The starting design is a 63-residue helical minibinder that sits against a bacterial methylated-DNA--protein-cysteine methyltransferase, a DNA repair protein, using its first two helices and nearby loops. None of these binders has been made or assayed, so every structure and every binding outcome is a computed prediction.

Target: MKQAEKDGDLVWATLQTAKGPVRVGWGKQGLSRIELGGSGKDSASIPDELKSLKQDLENFFSGRKTRFKVRLNLTDEPEFTRKVLLACARIPFGETRTYGDLAREVGNPRAARAVGQAMARNPIPVVIPCHRVLGSGGGLGGFGCGLDWKRFLLSLEGVSV

Starting binder: MTAMERTYERYFDGDVDPDDPEEVREMADVYLMNVRGKGNFSPDHPLFQEVWAEIVALVRARR

Predicted complex (target, then binder):
């Protein structure tokens, strides 16, 4: 995936987790990127909103039930993708949905395949909790950051898969 | 790229069977959500029928 040209405009912070580093990219319009297992140089100064989000993410990665209250930058996403990601953002900590559940929620009940593609391109994993979306029958399905990260995130939330 | 072409590539990886009504239906619903803010049209709706024909033509031209 090649999105590196836009990443130079973001302010970056990193937190360490038991599974590895997590990088958070903050833009002028809010939270723009989360990279699981990402590497790169942190910005020397970060805005207060990113400091607060980093603390919330540290709490989440310690296994605490965490609700993220942060402005999301989805302004460049097509309408279908935006609706899917926002529906995903409403899935509570410790709960799961299927791709078909999200398709029905956004008013496209036949669109589970396209929901999967939208989820694969989620620029803001964890805060938009694509790991909480499973295949029918309870299988993991896919995950854009690799299934090891998906299993780790679900385990933090007490969800067996 | 047109909105229909973007839908084809972004959500279907350029891979829809124009002879499979379920695949064409899914692409039509996603396209209409992106351009009209609403999917899941009736198969009898004139807009849906028009979009269906456009999808089939686009996909067959790409094969």
């Amino acid at each position: 995936m090649k999105q590196a040209e836009k990443d130079g405009d973001l302010v970056w912070a990193t937190l360490q987790t038991a599974k590895g580093p997590v990088r958070v990219g903050w833009g002028k319009q809010g939270l723009s990127r989360i990279e699981l297992g990402g590497s790169g140089k942190d910005s020397a100064s970060i805005p207060d909103e990113l400091k607060s989000l980093k603390q919330d993410l540290e709490n989440f990665f310690s296994g605490r039930k965490t609700r993220f209250k942060v402005r999301l930058n989805l302004t460049d996403e097509p309408e279908f993708t935006r609706k899917v990601l926002l529906a995903c953002a409403r899935i509570p900590f410790g709960e799961t949905r299927t791709y078909g559940d999200l398709a029905r929620e956004v008013g496209n009940p036949r669109a589970a395949r396209a929901v999967g593609q939208a989820m694969a391109r989620n620029p803001i994993p964890v805060v938009i909790p694509c790991h909480r979306v499973l295949g029918s029958g309870g299988g993991l399905g896919g995950f854009g950051c690799g299934l090891d990260w998906k299993r780790f995130l679900l385990s933090l939330e007490g969800v067996s898969v | 790229m047109t909105a229909m072409e973007r839908t084809y590539e972004r959500y279907f990886d350029g891979d829809v069977d124009p002879d499979d009504p379920e695949e064409v239906r899914e692409m039509a619903d996603v396209y209409l959500m992106n351009v009209r803010g609403k999917g899941n049209f009736s198969p009898d709706h004139p807009l849906f029928q028009e979009v269906w024909a456009e999808i089939v033509a686009l996909v067959r031209a790409r094969r």

Every target residue mentioned is numbered 77 or above, so lower numbers always belong to the binder. On helix 1, R10 forms a salt bridge with the target's E77 and lies near R121, Y11 rests on F80 and A114, and F12 lies against R113. On helix 2, E23 pairs with R113, E26 hydrogen-bonds to the backbone of R113 and A114, and V30, M33 and N34 gather around F80. In the following loop, N40 touches P109. Each trial edits the best design so far, which I call the template, and is judged against it.

Trial 1 modifies the binder through M33D, and its predicted affinity rises sharply. The methionine on helix 2 lies against the target's E79, F80 and K83. Aspartate gives up E79 but keeps the other two, adding a salt bridge with K83 and a hydrogen bond to N108. The binder's N40 also gains a backbone hydrogen bond to N108. With a lysine and an amide within reach, this spot seems to suit a carboxylate better than a greasy chain. M33D enters the template.

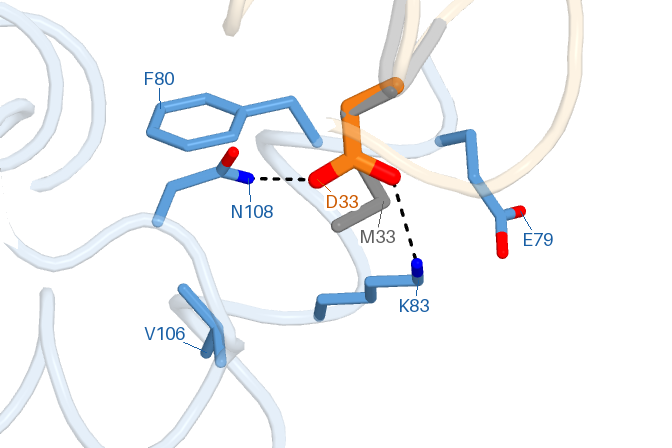
M33D, with the old side chain gray, the new one orange, and target residues including F80, K83 and N108 blue. Dashes in these pictures mark polar contacts in a single prediction; the text counts only contacts that most of the models share.

Should F12D and N34K be made, as in trial 2, predicted recognition of the target deteriorates badly. The variant has no reliable pose, so only the old contacts offer clues. F12 on helix 1 lies against R113, while N34 on helix 2 hydrogen-bonds to the backbone of E79 and F80. Aspartate removes the ring, and a long lysine is unlikely to reproduce the amide's geometry. Either could be responsible, and neither is kept.

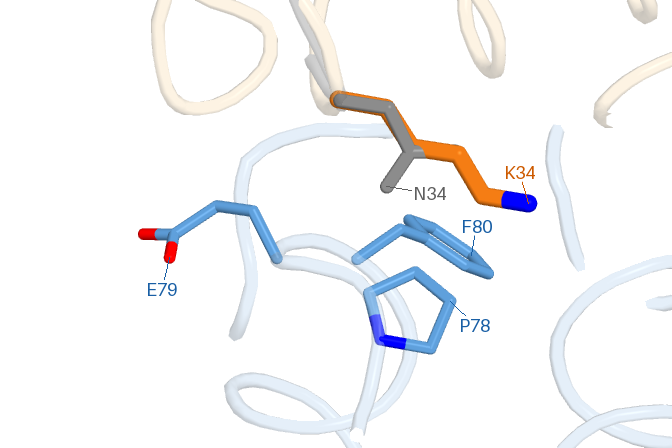
N34K, laid onto the template's pose, beside target P78, E79 and F80.

With V30Y in trial 3, the modelled interface is likely far worse than the template's. Valine on helix 2 sits against the target's F80, whereas the tyrosine variant cannot be placed with confidence. My inference is that a large ring has too little room where the two proteins meet so closely. V30 stays.

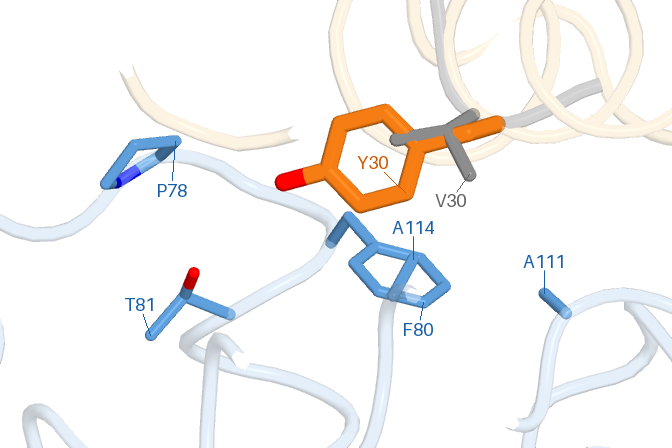
V30Y, superposed on the template's pose, near target F80, T81, A111 and A114.

Introduced alone in trial 4, F12L gives a predicted affinity that is severely compromised. F12 lies against the target's R113 and makes a backbone hydrogen bond to it, and no dependable pose emerges with leucine. Hydrophobicity alone is apparently not enough, perhaps because a flat ring fits along an arginine better than a branched chain does. The template keeps F12.

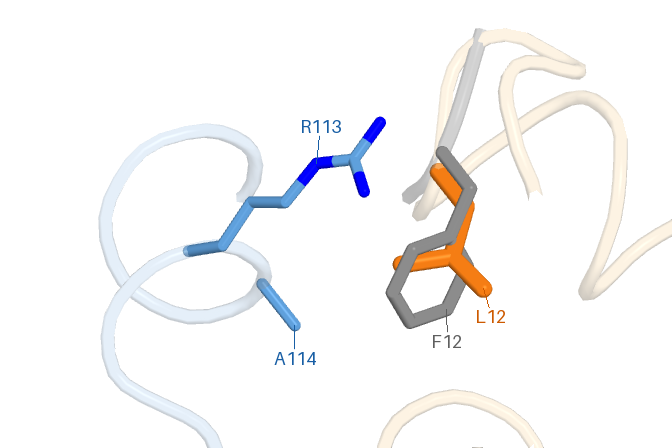
F12L, laid onto the template's pose, with target R113 and A114.

Trial 5 combines R10Y and N40D, and the predicted call is better. Tyrosine on helix 1 gives up the salt bridge to E77, but still touches P78 and R121, makes a backbone hydrogen bond to R121, and no longer holds a positive charge beside it. In the loop, D40 stays on P109 and turns a hydrogen bond with R110 into a salt bridge, though the backbone bond to N108 goes. Both edits plausibly suit this arginine-rich surface. Their shares cannot be separated, and both are carried forward.

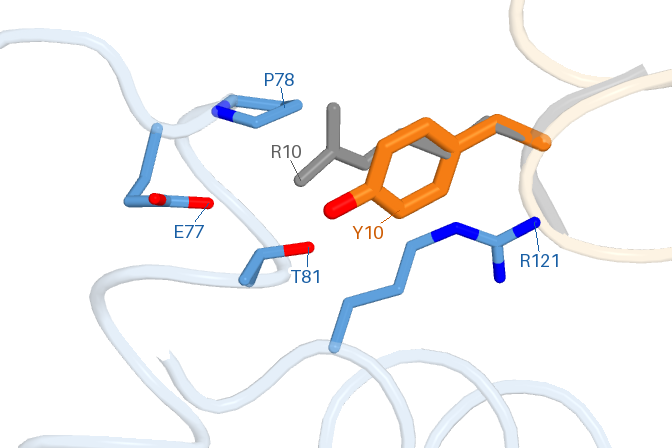
R10Y among target E77, P78, T81 and R121.

Upon R6A, D29S and G39P in trial 6, the complex is predicted to form less readily. Position 6 on helix 1 has no steady contact either way. S29 on helix 2 gains hydrogen bonds to N108, and the loop's P39 leans on that same residue, which their predecessors only graze. V30 also reaches A114. However, D33 loses its hydrogen bond to N108 and D40 its salt bridge with R110, so the new contacts may come at the expense of better ones. The template is unchanged.

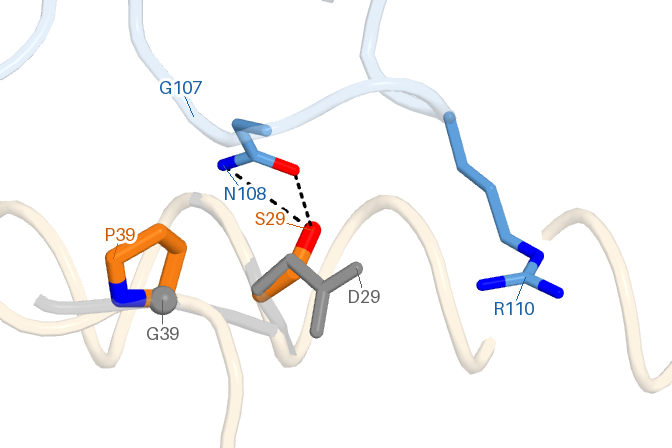
G39P and D29S near target G107, N108 and R110.

Trial 7 alters the binder through Y10R, R25A and N34L, and its computed affinity falls steeply. Arginine at position 10 again puts like charge near the target's R121. On helix 2, alanine removes a similar repulsion with R110 but also most of that contact, and leucine touches F80 without N34's hydrogen bonds to the target backbone. D33 also loses its packing against K83 and its bond to N108. The lost hydrogen bonds and restored repulsion are all plausible causes, and the edits are dropped.

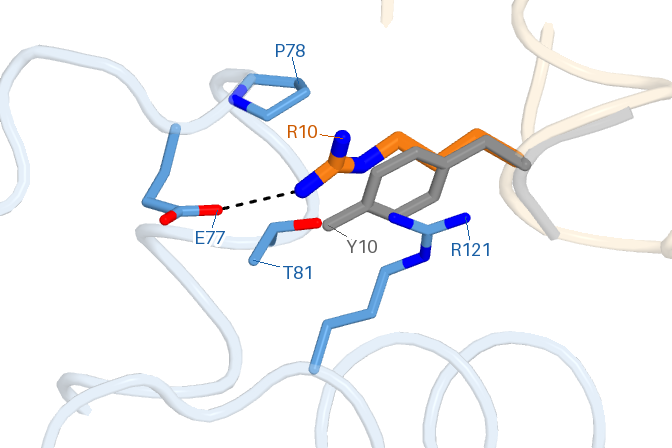
Y10R with target E77, P78, T81 and R121.

If Y10D, V30Y and D40L are made, as in trial 8, recognition is expected to deteriorate greatly. No trustworthy pose results. The edits remove the ring lying on P78 and R121, enlarge the side chain facing F80, and take away the charge paired with R110. V30Y is already very damaging alone, so this says little about the other two. None is kept.

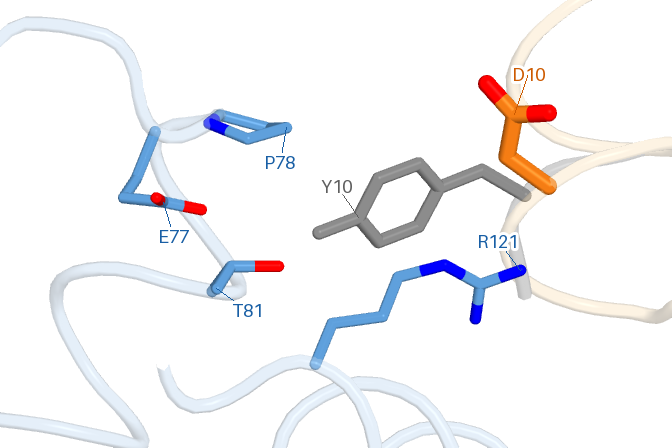
Y10D, placed on the template's pose, near target E77, P78 and R121.

For Y10M, D33F and K38L in trial 9, the modelled interface is likely much poorer than the template's. The binder's placement is uncertain, so new contacts cannot be read. Phenylalanine cannot replace D33's polar bonds to K83 and N108, and methionine lacks Y10's ring, while the loop's K38 only brushes K83 to begin with. I suspect position 33, although this trial does not isolate it. The template stands.

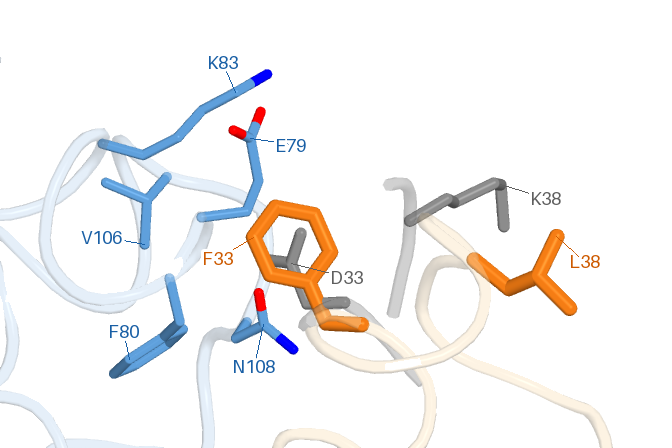
D33F and K38L with target E79, F80, K83 and N108.

Introduced together in trial 10, D13N, E23Q and D33L leave predicted affinity greatly reduced. Each removes a negative charge. In the loop after helix 1, N13 loses the hydrogen bond to Q117. On helix 2, Q23 holds R113 by a hydrogen bond instead of a salt bridge, and L33 returns to methionine-like packing without the polar bonds to K83 and N108.

Elsewhere, F12 and E26 stop packing against R113 and G37 loses its backbone bond to K83, while F12 gains contact with A114 and G39 a backbone bond to N108. The result fits a basic surface that prefers acidic partners, and all three edits are discarded.

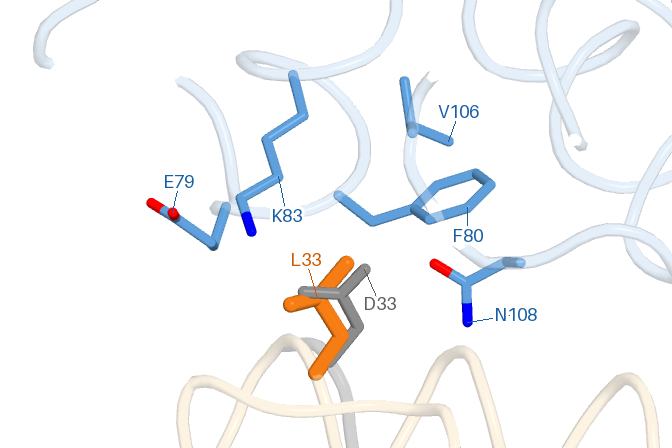
D33L beside target E79, F80, K83 and N108.

Trial 11 pairs E9Q with Q49K, and the predicted call is essentially no difference. On helix 1, E9 has no steady contact and Q9 merely grazes R121. Position 49 on helix 3 makes no lasting contact in either form. That is unsurprising for residues outside the main interface, and the template stays as it is.

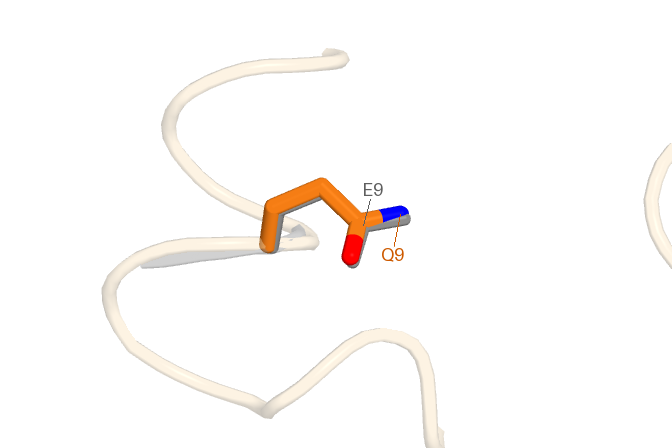
E9Q, with no target residue close enough to be drawn.

Upon E26F and G37Y in trial 12, the modelled complex forms far less readily, with no convincing pose. In the template, E26 hydrogen-bonds to the backbone of R113 and A114 near the start of a target helix, where exposed NH groups typically welcome a carboxylate. Phenylalanine cannot make those bonds. The loop's G37 has a backbone bond to K83 that may rely on glycine's flexibility. Either loss could matter, and both edits are left behind.

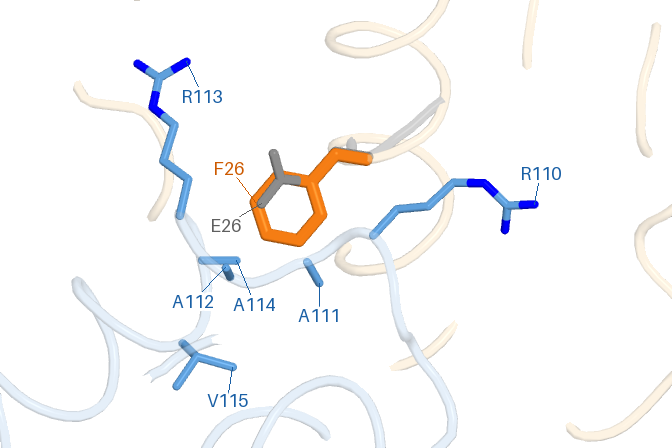
E26F, laid onto the template's pose, against target R110 through V115.

Trial 13 changes the binder through Y11L, D29L and D33S, and its expected affinity drops a long way. The variant cannot be positioned reliably. Leucine lacks both the ring that Y11 sets against F80 and A114 and the hydroxyl available to bond with T81, and serine cannot form D33's salt bridge with K83. D29 only skims N108 and R110, making it a less obvious suspect. None of these edits survives.

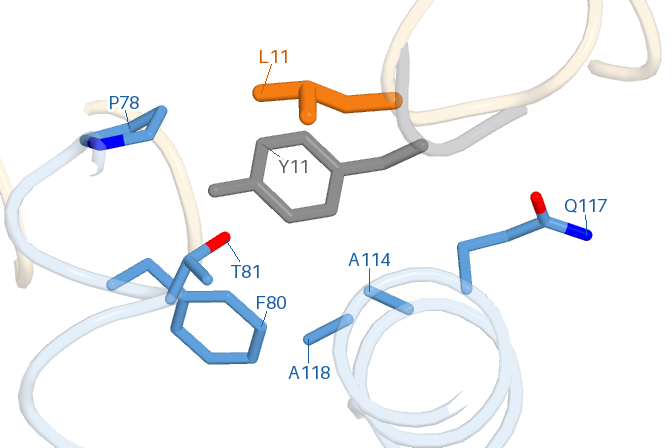
Y11L, superposed on the template's pose, among target F80, T81, A114 and Q117.

Should E9Q, E50R and I55V be made, as in trial 14, predicted recognition improves. Q9 again only grazes R121, and positions 50 and 55 on helix 3 have no steady target contact before or after. Elsewhere, D29 gains a backbone hydrogen bond to N108 and V30 reaches A114. A small change in seating is possible, but the edited residues' own contacts do not explain the gain. All three join the template.

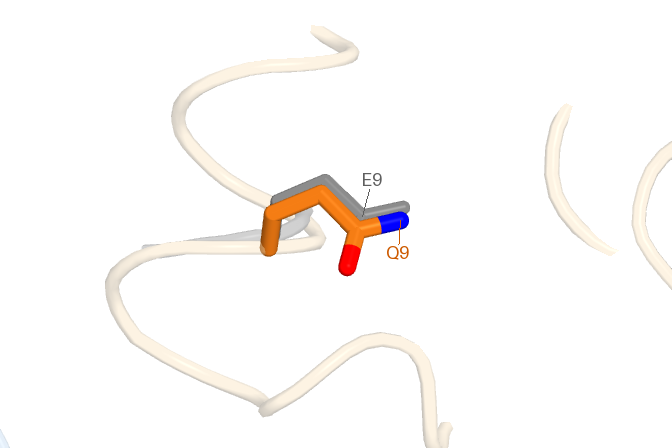
The E9Q site, with no target residue near enough to appear.

With D33M and D40N in trial 15, the computed interface is likely worse than the template's. Both edits restore starting residues. M33 lies against E79, F80 and K83 but loses the salt bridge and the hydrogen bond to N108. N40 keeps P109 without the salt bridge to R110, and G37's backbone bond to K83 also disappears. Since packing persists while polar bonds go, the charge pairs probably matter. Both aspartates remain.

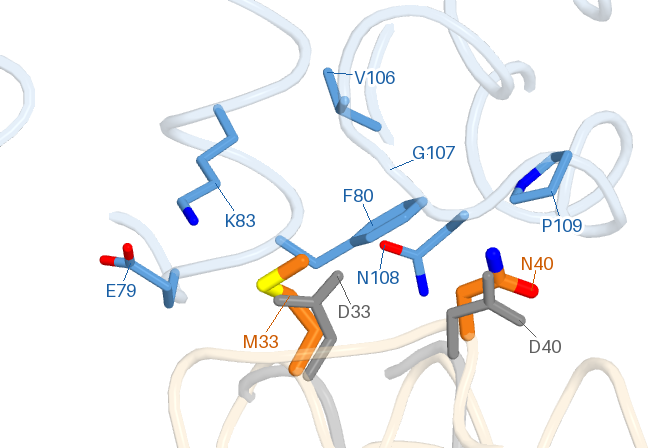
D33M and D40N with target F80, K83, N108 and P109.

Brought into the binder in trial 16, E26Q and D33G give a predicted affinity that is badly compromised, and no pose can be trusted. Glutamine is about the size of E26 but offers no charge to the backbone of R113 and A114. Glycine removes the side chain that meets F80, K83 and N108, and may loosen helix 2 as well. The damage cannot be apportioned, and neither edit is adopted.

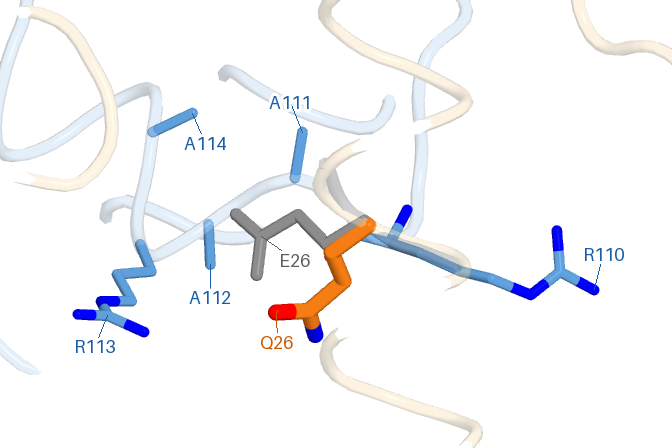
E26Q, placed on the template's pose, beside target R110 through A114.

Trial 17 brings Y10S, E26W and D29Q, and the predicted call is far worse. With no settled pose, I can only reason from the template. Serine is probably too short to span E77, P78 and R121 as Y10 does, and tryptophan puts bulk where a carboxylate meets the target backbone. D29's bond to N108 involves backbone, so the effect of glutamine is harder to judge. The template is retained.

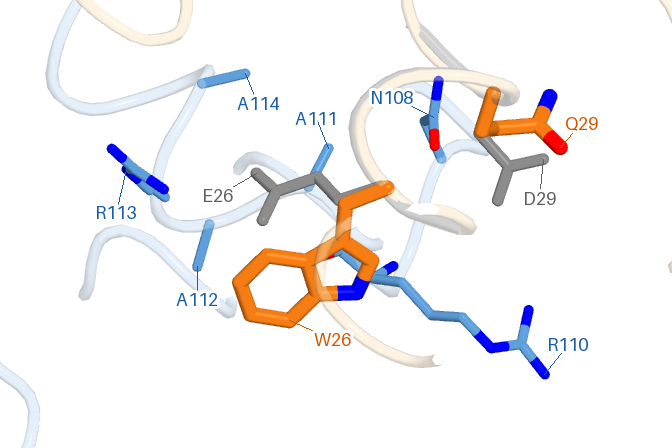
E26W and D29Q, laid onto the template's pose, near target N108, R110, R113 and A114.

Upon R25W and V30L in trial 18, both on helix 2, the complex is expected to form much less readily. R25 touches the target's R110 despite their like charges, and V30 fits against F80 and A114. The variant has no credible pose. Crowding at position 30 would agree with the V30Y result, but the tryptophan could also be responsible. Neither edit is taken up.

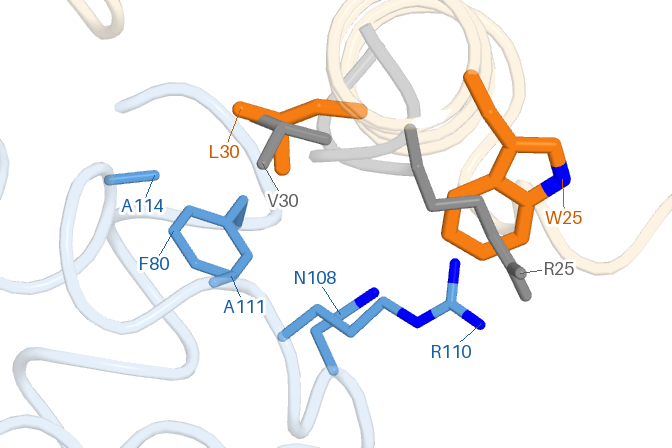
V30L and R25W with target F80, N108, R110, A111 and A114.

The best design overall is the template from trial 14. It carries E9Q, R10Y, M33D, N40D, E50R and I55V, has a confidently modelled interface, and is predicted to bind far better than the start.

Final binder: MTAMERTYQYYFDGDVDPDDPEEVREMADVYLDNVRGKGDFSPDHPLFQRVWAEVVALVRARR

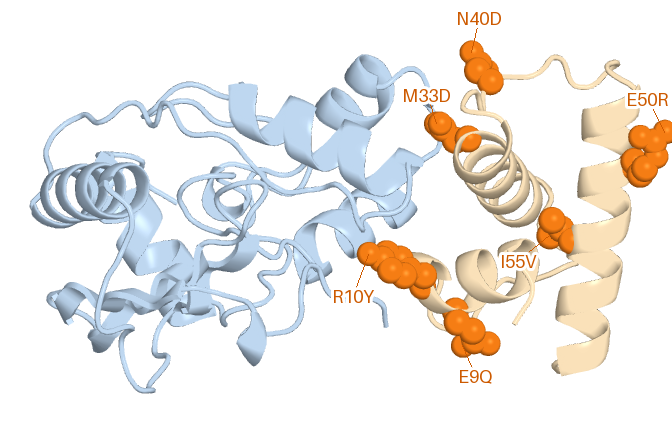
The whole final complex, with the target pale blue, the binder pale orange, and side chains that differ from the start as orange spheres.

Against this target, the predictions favor acidic side chains arranged around a closely fitted patch of aromatic and small hydrophobic ones. The clearest case is the binder's D33, which reaches K83 and N108 and brings a large predicted gain by itself. D40 facing R110, E23 facing R113, and E26 on the backbone of R113 and A114 follow the same pattern, though their support comes from combined edits. The same caution applies to keeping N34's amide on the backbone of E79 and F80.

For packing, the predictions favor a compact valine at position 30 against F80 and A114, and phenylalanine at 12 against R113, each supported by a single edit. They also point, less directly, to tyrosines at 10 and 11, which supply both ring contacts and hydrogen bonds. They disfavor extra bulk at 26 or 30, swapping the interface acids for neutral or greasy residues, and probably a positive charge beside the target's R121. Even added contacts can leave a design predicted to be worse when they come with the loss of existing polar bonds.